Interviewer: The target is a lumazine-binding protein from Aspergillaceae.

Target sequence: MRNPTCPQDIKPTRTADFHEILAVAKLYTDAVRTSNPECIHKSFHKDATMCGHIGPDFANGPVTDLLEIMKEKGPEPSLISHLHILSTTPTTAIVEVDAEVDTVGFRDHLCMAKVDGRWQVMTKLYHLYEKKRA

Starting nanobody: EVQLVESGGGLVQAGGSLRLSCAASGFTFRLHRFGWYRQAPGKQRVVVASIYIRGTTEYPDSVKGRFTISRDNAKNTVYLQMNSLKPEDTAVYYCAKTLVGLVYTEHWGQGTQVTVSS

The predicted pose of the binder on its target:
Amino acid sequence: MRNPTCPQDIKPTRTADFHEILAVAKLYTDAVRTSNPECIHKSFHKDATMCGHIGPDFANGPVTDLLEIMKEKGPEPSLISHLHILSTTPTTAIVEVDAEVDTVGFRDHLCMAKVDGRWQVMTKLYHLYEKKRA
Amino acid sequence: EVQLVESGGGLVQAGGSLRLSCAASGFTFRLHRFGWYRQAPGKQRVVVASIYIRGTTEYPDSVKGRFTISRDNAKNTVYLQMNSLKPEDTAVYYCAKTLVGLVYTEHWGQGTQVTVSS
Repeated sequence: MRNPTCPQDIKPTRTADFHEILAVAKLYTDAVRTSNPECIHKSFHKDATMCGHIGPDFANGPVTDLLEIMKEKGPEPSLISHLHILSTTPTTAIVEVDAEVDTVGFRDHLCMAKVDGRWQVMTKLYHLYEKKRA
Repeated sequence: EVQLVESGGGLVQAGGSLRLSCAASGFTFRLHRFGWYRQAPGKQRVVVASIYIRGTTEYPDSVKGRFTISRDNAKNTVYLQMNSLKPEDTAVYYCAKTLVGLVYTEHWGQGTQVTVSS
């Protein structure tokens, strides 16, 4: 007679989910690089929020603020980034984005959820850094 | 097209007051911090007031207590209330904007002249 399956032996997160999580996070960095709003629409929930420190300012608002910022700044083709999954559950993920462009750097924590079978960013917590002057 | 249009300058006697306005258009006003700068003849342009996205203000000691910057996000307008004016306040006053996420001023208005007579 076989022993019952132990719950901790059940794989909690499909390997495919790690790929999907990172693909969604990459859409965000692609959006910054290209200033393409469709990359935000594909990666962020429509009601997503973001907040964080931007030099002396603290900002808190809807993801549509990101769209307006991207529209005014234009593309950032010099963007380099590193993505790191910090945590997962079957329905949630935390992704760290470490990135920089010519003038600034930033560190984001993307709080993601799987909603109706699709991974998407619900909240972005961030810190914007000034780069050292040449 | 991005525009910052200053108004309200003029001639005033020492001890008097003026209120400058900066009408903004062509960009998302609430996502910008603003500053008032002044430039006297032969001098560098210097900041006299700053206002951040959440309404925090900063002033240099030379005008602190006399000048007040404010913003009205509903009217897309920045103001500078200048009280107890002195002849040394004589300058062209400029409104300037900085998009959230940038560390330097990206756009300037045309300026408005303030002349304080003794």

Designer: All structures and outcomes here are computed predictions, not measurements.

Interviewer: Numbering straight along each chain, is the binder substitution R30H positive, negative or null for affinity?

Designer: Negative, by prediction. R30, in the binder's CDR1 loop, forms a salt bridge with the target's D65. With histidine there, the nanobody cannot be placed reliably. Histidine is shorter and mostly uncharged, so it probably cannot replace that pairing.

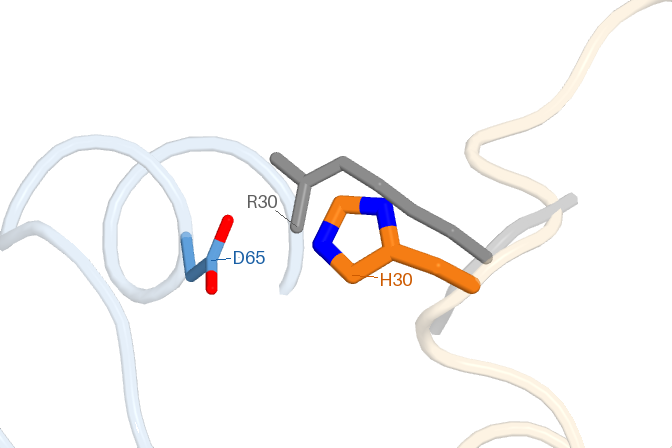
R30H beside the target's D65, with the old side chain gray, the new one orange and target residues blue. Only one of the repeated predictions is pictured each time, with dashes for its possible hydrogen bonds; the text goes by what most predictions agree on, which may be fewer bonds.

Interviewer: What is the net effect of L31Y with E106R?

Designer: A predicted loss in binding. L31 in CDR1 rests against the target's D65, while E106 in CDR3 lies near the target's like-charged E72. Reversing that charge looks sensible, but the variant has no dependable binding position, so I cannot assign the loss to either substitution.

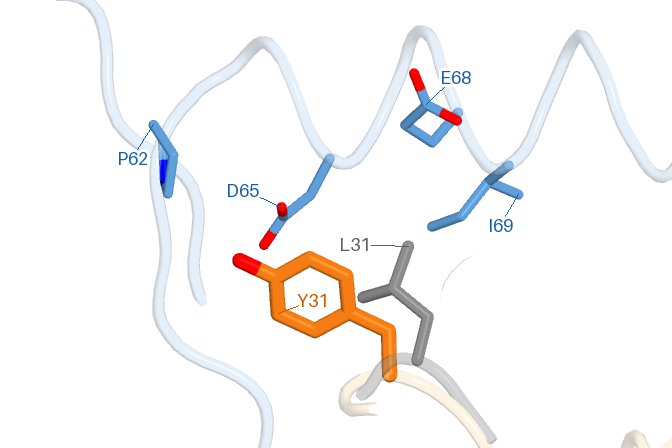
L31Y laid onto the earlier design's pose, with the target's P62, D65, E68 and I69.

Interviewer: How does F27K with T28R compare with the baseline, our best design so far?

Designer: It probably underperforms. In CDR1, F27 only grazes the target's E72, and T28 hydrogen bonds to the target's E68. Positive charges might seem suited to those acids, yet no convincing complex emerges. Losing the hydrogen bond or disturbing the loop's shape could be responsible.

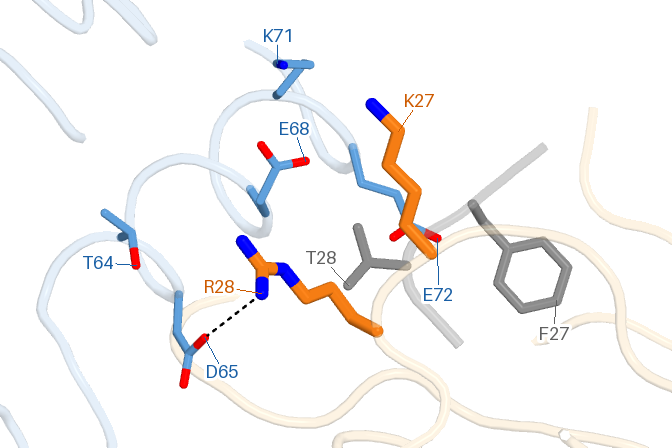
F27K and T28R near the target's D65, E68, K71 and E72.

Interviewer: Would Y52T with V103K strengthen the binder's grip?

Designer: No, predicted binding stays roughly where it is. In CDR3, K103 keeps valine's contact with the target's E130 and adds a salt bridge to it. In CDR2, the smaller T52 still meets the target's D57 but loses P56, and the binder's I53 loses its packing and backbone hydrogen bond to D57. Gain and loss may cancel, and neither substitution is kept.

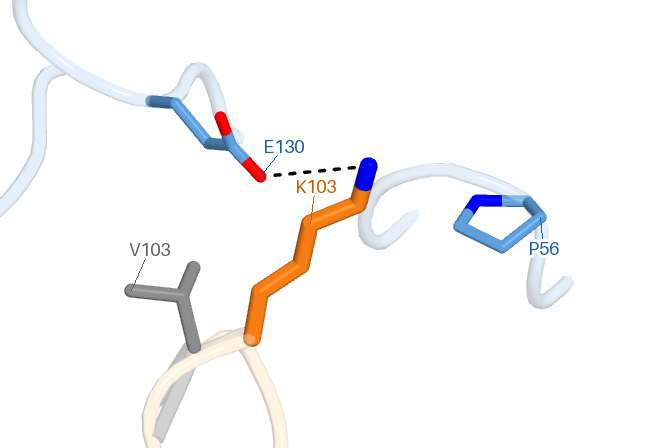
V103K with the target's P56 and E130.

Interviewer: Is there any binding benefit from T28G with Y52T?

Designer: None, the pair is a predicted liability. Glycine removes the hydroxyl that can bond to the target's E68, and threonine removes the ring lying against the target's P56 and D57. Trimming both loops may cost too much, though the variant's placement is too uncertain to tell.

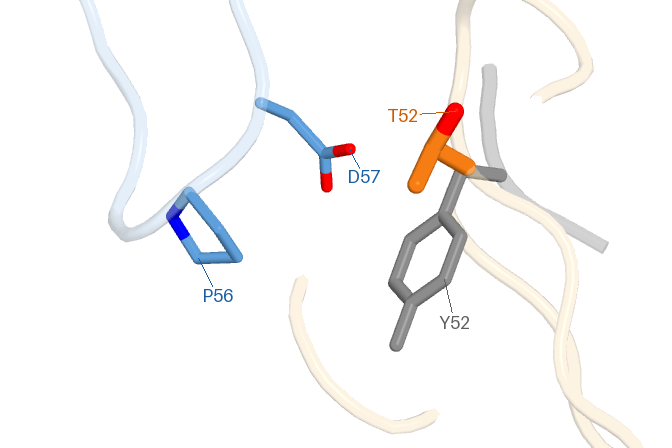
Y52T beside the target's P56 and D57.

Interviewer: Is R54G worth synthesizing if I want tighter binding?

Designer: Likely yes, as the predicted gain is large. R54 in CDR2 only brushes the target's F58 and N60. G54 makes a backbone hydrogen bond to the target's D57, and the binder's R33 gains a salt bridge with the target's E130. Shedding a bulky side chain and freeing the backbone may let the loop settle closer. This variant becomes the baseline.

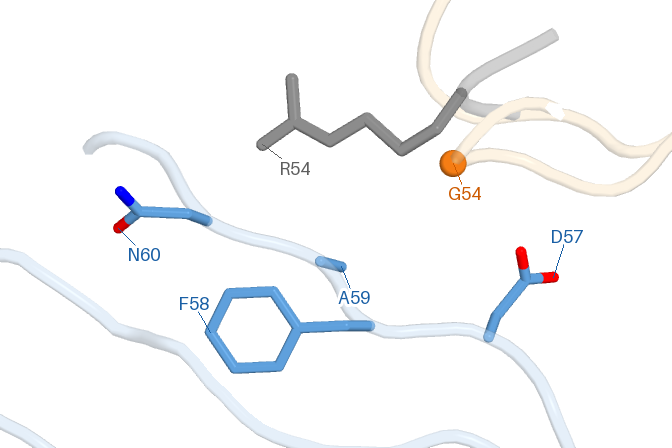
R54G alongside the target's D57, F58, A59 and N60.

Interviewer: How would you rate L99Y for affinity?

Designer: Most likely negative, according to the prediction. L99 in CDR3 nestles against I69, E72 and K73 on a target helix, whereas tyrosine finds no lasting contact. The spot seems to suit a compact, branched hydrophobic group better than a long ring with a polar tip.

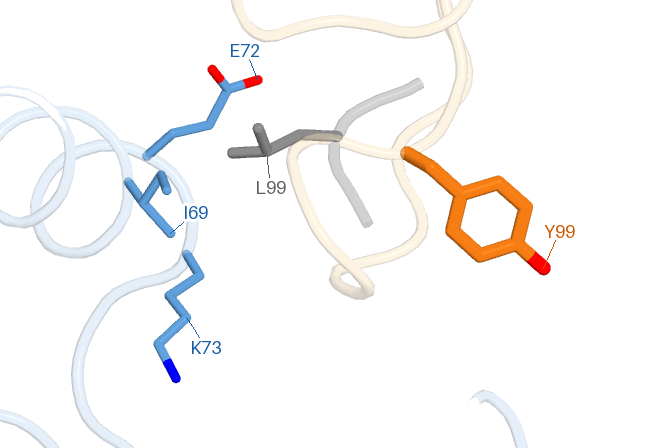
L99Y with the target's I69, E72 and K73.

Interviewer: What does L31Y with L102N do to binding overall?

Designer: It brings a large predicted loss. Y31 keeps leucine's contact with the target's D65, adds a hydrogen bond to it and reaches I69. But binder position 102, in CDR3, trades packing against the target's E76, V104, G105 and F106 for a hydrogen bond to K73. Despite gains elsewhere, the binder's R33 also loses its bonds to the target's I54 and D57. New hydrogen bonds may not repay lost hydrophobic packing, though the two substitutions cannot be separated.

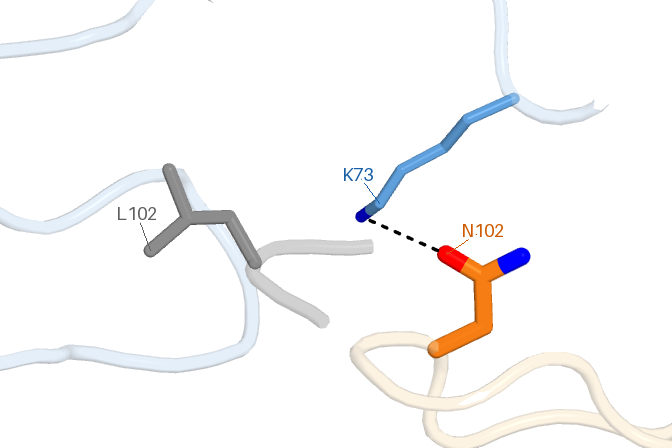
L102N near the target's K73, with the old binder laid onto the new pose.

Interviewer: How does V100I with L102F measure up to the baseline?

Designer: It probably matches it, so the baseline stays. In CDR3, I100 keeps valine's contact with the target's I54 and exchanges E130 for I69. F102 leaves leucine's partners to lie against the target's K73. Both positions remain hydrophobic, which may be why the rearrangement is tolerated.

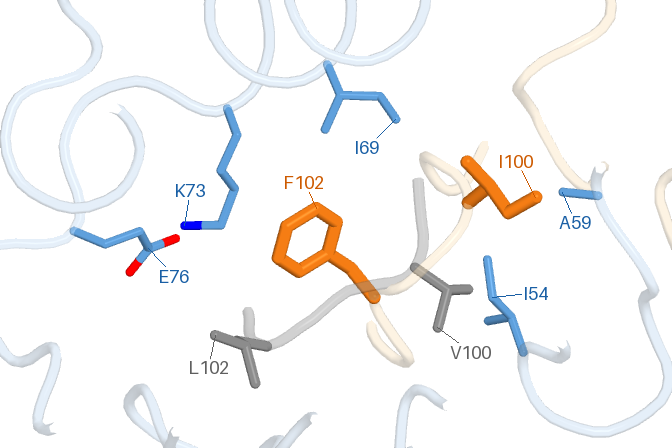
V100I and L102F with the target's I54, I69, K73 and E76, the old binder superimposed on the new pose.

Interviewer: Would Y52R tighten the hold on the target?

Designer: No, it weakens the modelled grip. Arginine lies against the target's P56 and D57 as tyrosine does, but forms no salt bridge, and the binder's G54 loses its backbone hydrogen bond to D57. A flat ring may support this loop better than a flexible, charged chain.

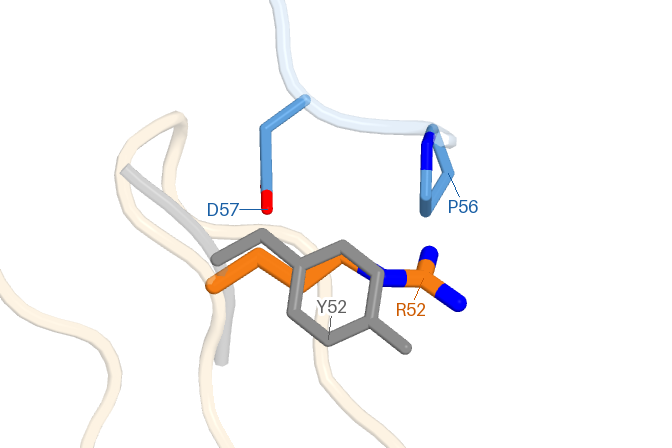
Y52R next to the target's P56 and D57.

Interviewer: Does L102P offer any benefit?

Designer: None, it is expected to hurt binding. Leucine's packing against the target's E76, V104, G105 and F106 gives way to glancing contact with K73, T103 and V104. Proline has less reach and constrains the backbone, either of which could keep CDR3 from filling that space.

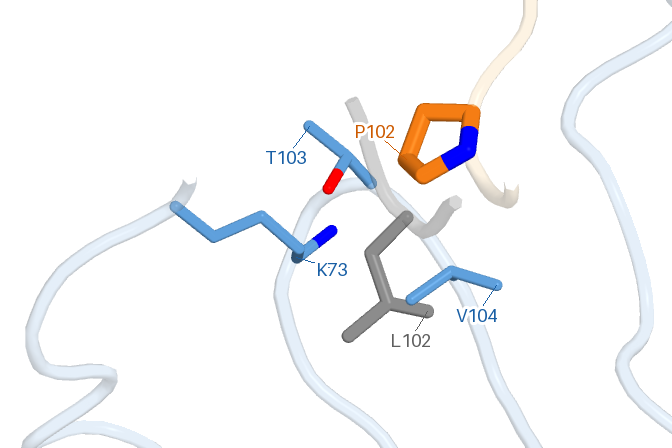
L102P with the target's K73, T103 and V104, the old binder laid onto the new pose.

Interviewer: Should I make G101L with Y104L for tighter binding?

Designer: No, it is predicted to bind worse. In CDR3, G101 scarcely meets the target, while L101 packs against the target's I54, I69 and Y126. However, the binder's Y104 both packs against and hydrogen bonds to the target's E130, and leucine does neither. That loss, or the loss of glycine's flexibility, may outweigh the added packing.

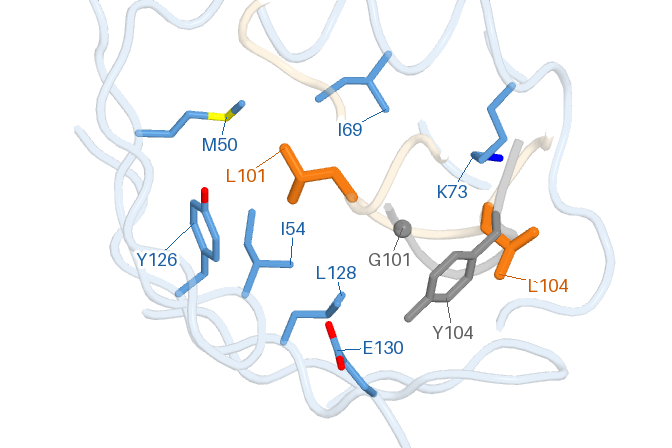
G101L and Y104L among the target's I54, I69, Y126, L128 and E130.

Interviewer: Is K97H with V103L positive, negative or null?

Designer: Negative for predicted affinity. K97 in CDR3 forms a salt bridge with the target's E72, while histidine has no stable partner. Binder position 103 only skims the target with either side chain. The missing salt bridge is the likelier cause, though this variant does not isolate it.

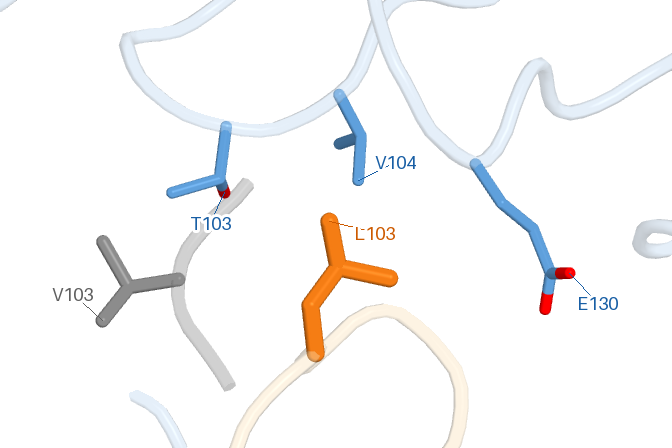
V103L near the target's T103, V104 and E130, with the old binder superimposed on the new pose.

Interviewer: What is the net result of H32K with V103K?

Designer: A large loss in computed binding. In CDR1, K32 turns histidine's hydrogen bond with the target's E72 into a salt bridge, while K103, like valine, hardly engages the target. But the nanobody shifts. Its R33 loses bonds to the target's I54 backbone and E130, and its L99 leaves the target's I69. The new charge pair may come at the expense of the wider fit.

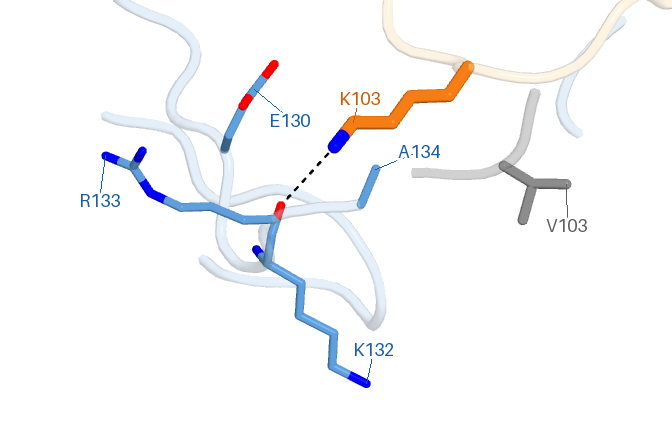
V103K near the target's E130, K132, R133 and A134, with the old binder laid onto the new pose.

Interviewer: How does H32N with V103G fare against the baseline?

Designer: It probably outperforms it. N32 gives up the hydrogen bond to the target's E72, and G103 makes only faint contact, as valine does. The gain appears next door, where the binder's L102 now packs against the target's V32, I69 and M70. Glycine may let that leucine sink deeper, but neither substitution can take sole credit. Both join R54G in the baseline.

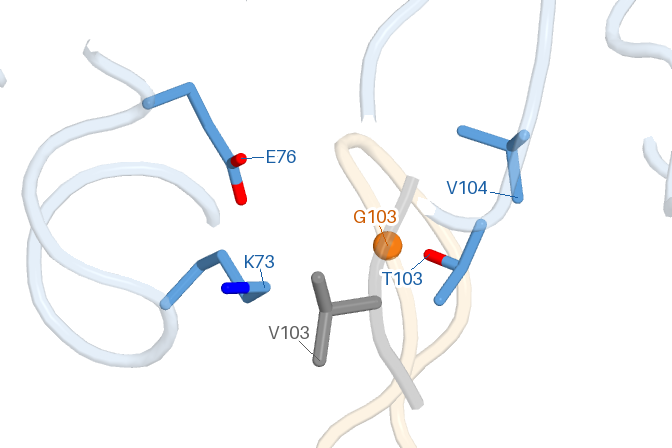
V103G with the target's K73, E76, T103 and V104.

Interviewer: Would Y52K strengthen the grip?

Designer: No, the predicted grip is far weaker. Lysine keeps tyrosine's contacts with the target's P56 and D57, while the binder's Y104 stops packing against the target's E130. Those contacts do not explain so large a drop. As with arginine, a positive charge beside D57 yields no salt bridge.

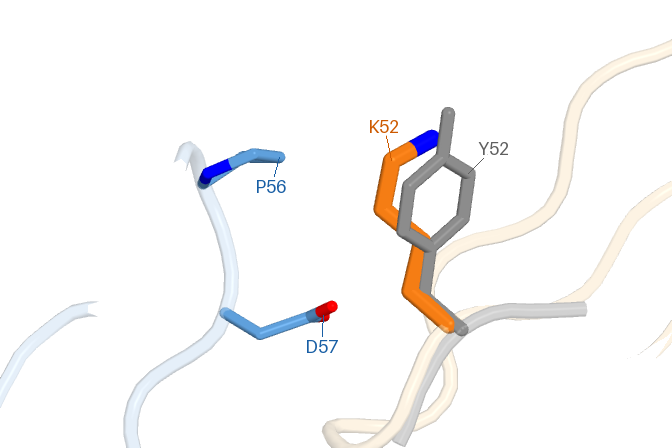
Y52K beside the target's P56 and D57.

Interviewer: Any binding benefit from Y52W with L102W?

Designer: Yes, a predicted benefit. W102 keeps leucine's contacts with the target's V32, I69, M70 and F106 and adds L66, K73 and E76. W52 lies along the target's I54, G55 and P56, where tyrosine covers P56 and D57, and the binder's G55 gains a backbone hydrogen bond to that aspartate. The binder's R33 loses its salt bridges and hydrogen bond, but the broad rings together seem to more than compensate. Both are kept.

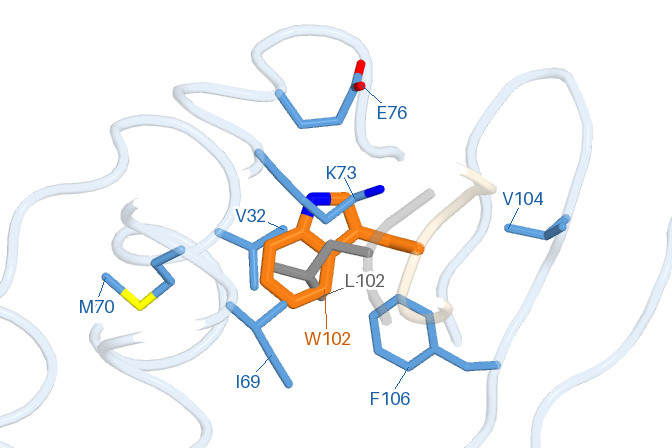
L102W among the target's V32, I69, M70, K73, E76 and F106.

Interviewer: Which design ranks highest overall?

Designer: The one carrying H32N, Y52W, R54G, L102W and V103G. It ranks far above the start, and its interface is confidently predicted.

Its sequence: EVQLVESGGGLVQAGGSLRLSCAASGFTFRLNRFGWYRQAPGKQRVVVASIWIGGTTEYPDSVKGRFTISRDNAKNTVYLQMNSLKPEDTAVYYCAKTLVGWGYTEHWGQGTQVTVSS

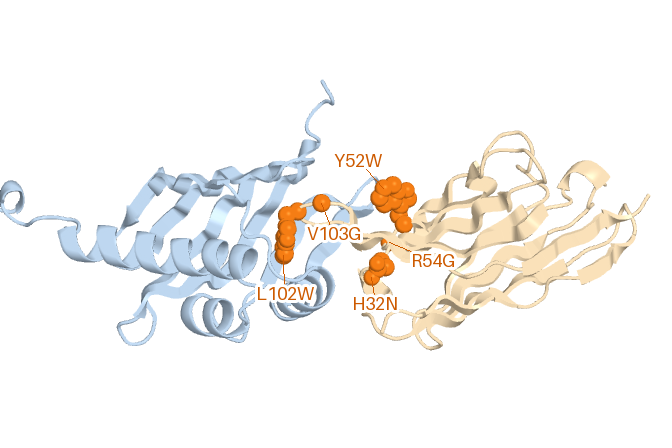
The whole final complex, with the target pale blue, the binder pale orange and side chains that differ from the start as orange spheres.

Interviewer: So what does this target want from a binder?

Designer: The predictions favor hydrophobic packing from CDR3. That means a large nonpolar side chain at binder position 102, reaching the target's V32, I69, M70 and F106, with leucine at 99 against the helix and valine or isoleucine at 100 against the target's I54. In CDR2, they favor an aromatic ring at 52 over the target's P56, and glycine at 54 so the backbone can bond to the target's D57. Glycine at 103 and asparagine at 32 are favored as a pair.

Around that core, the best design keeps polar links from the binder's T28, R30, K97 and Y104 to the target's E68, D65, E72 and E130, respectively. The predictions argue against lysine or arginine at binder position 52, tyrosine at 99, and proline or probably a small polar residue at 102. Although the site is rich in acids, no variant that adds positive charge comes out ahead, so close fit appears to matter more than extra charge.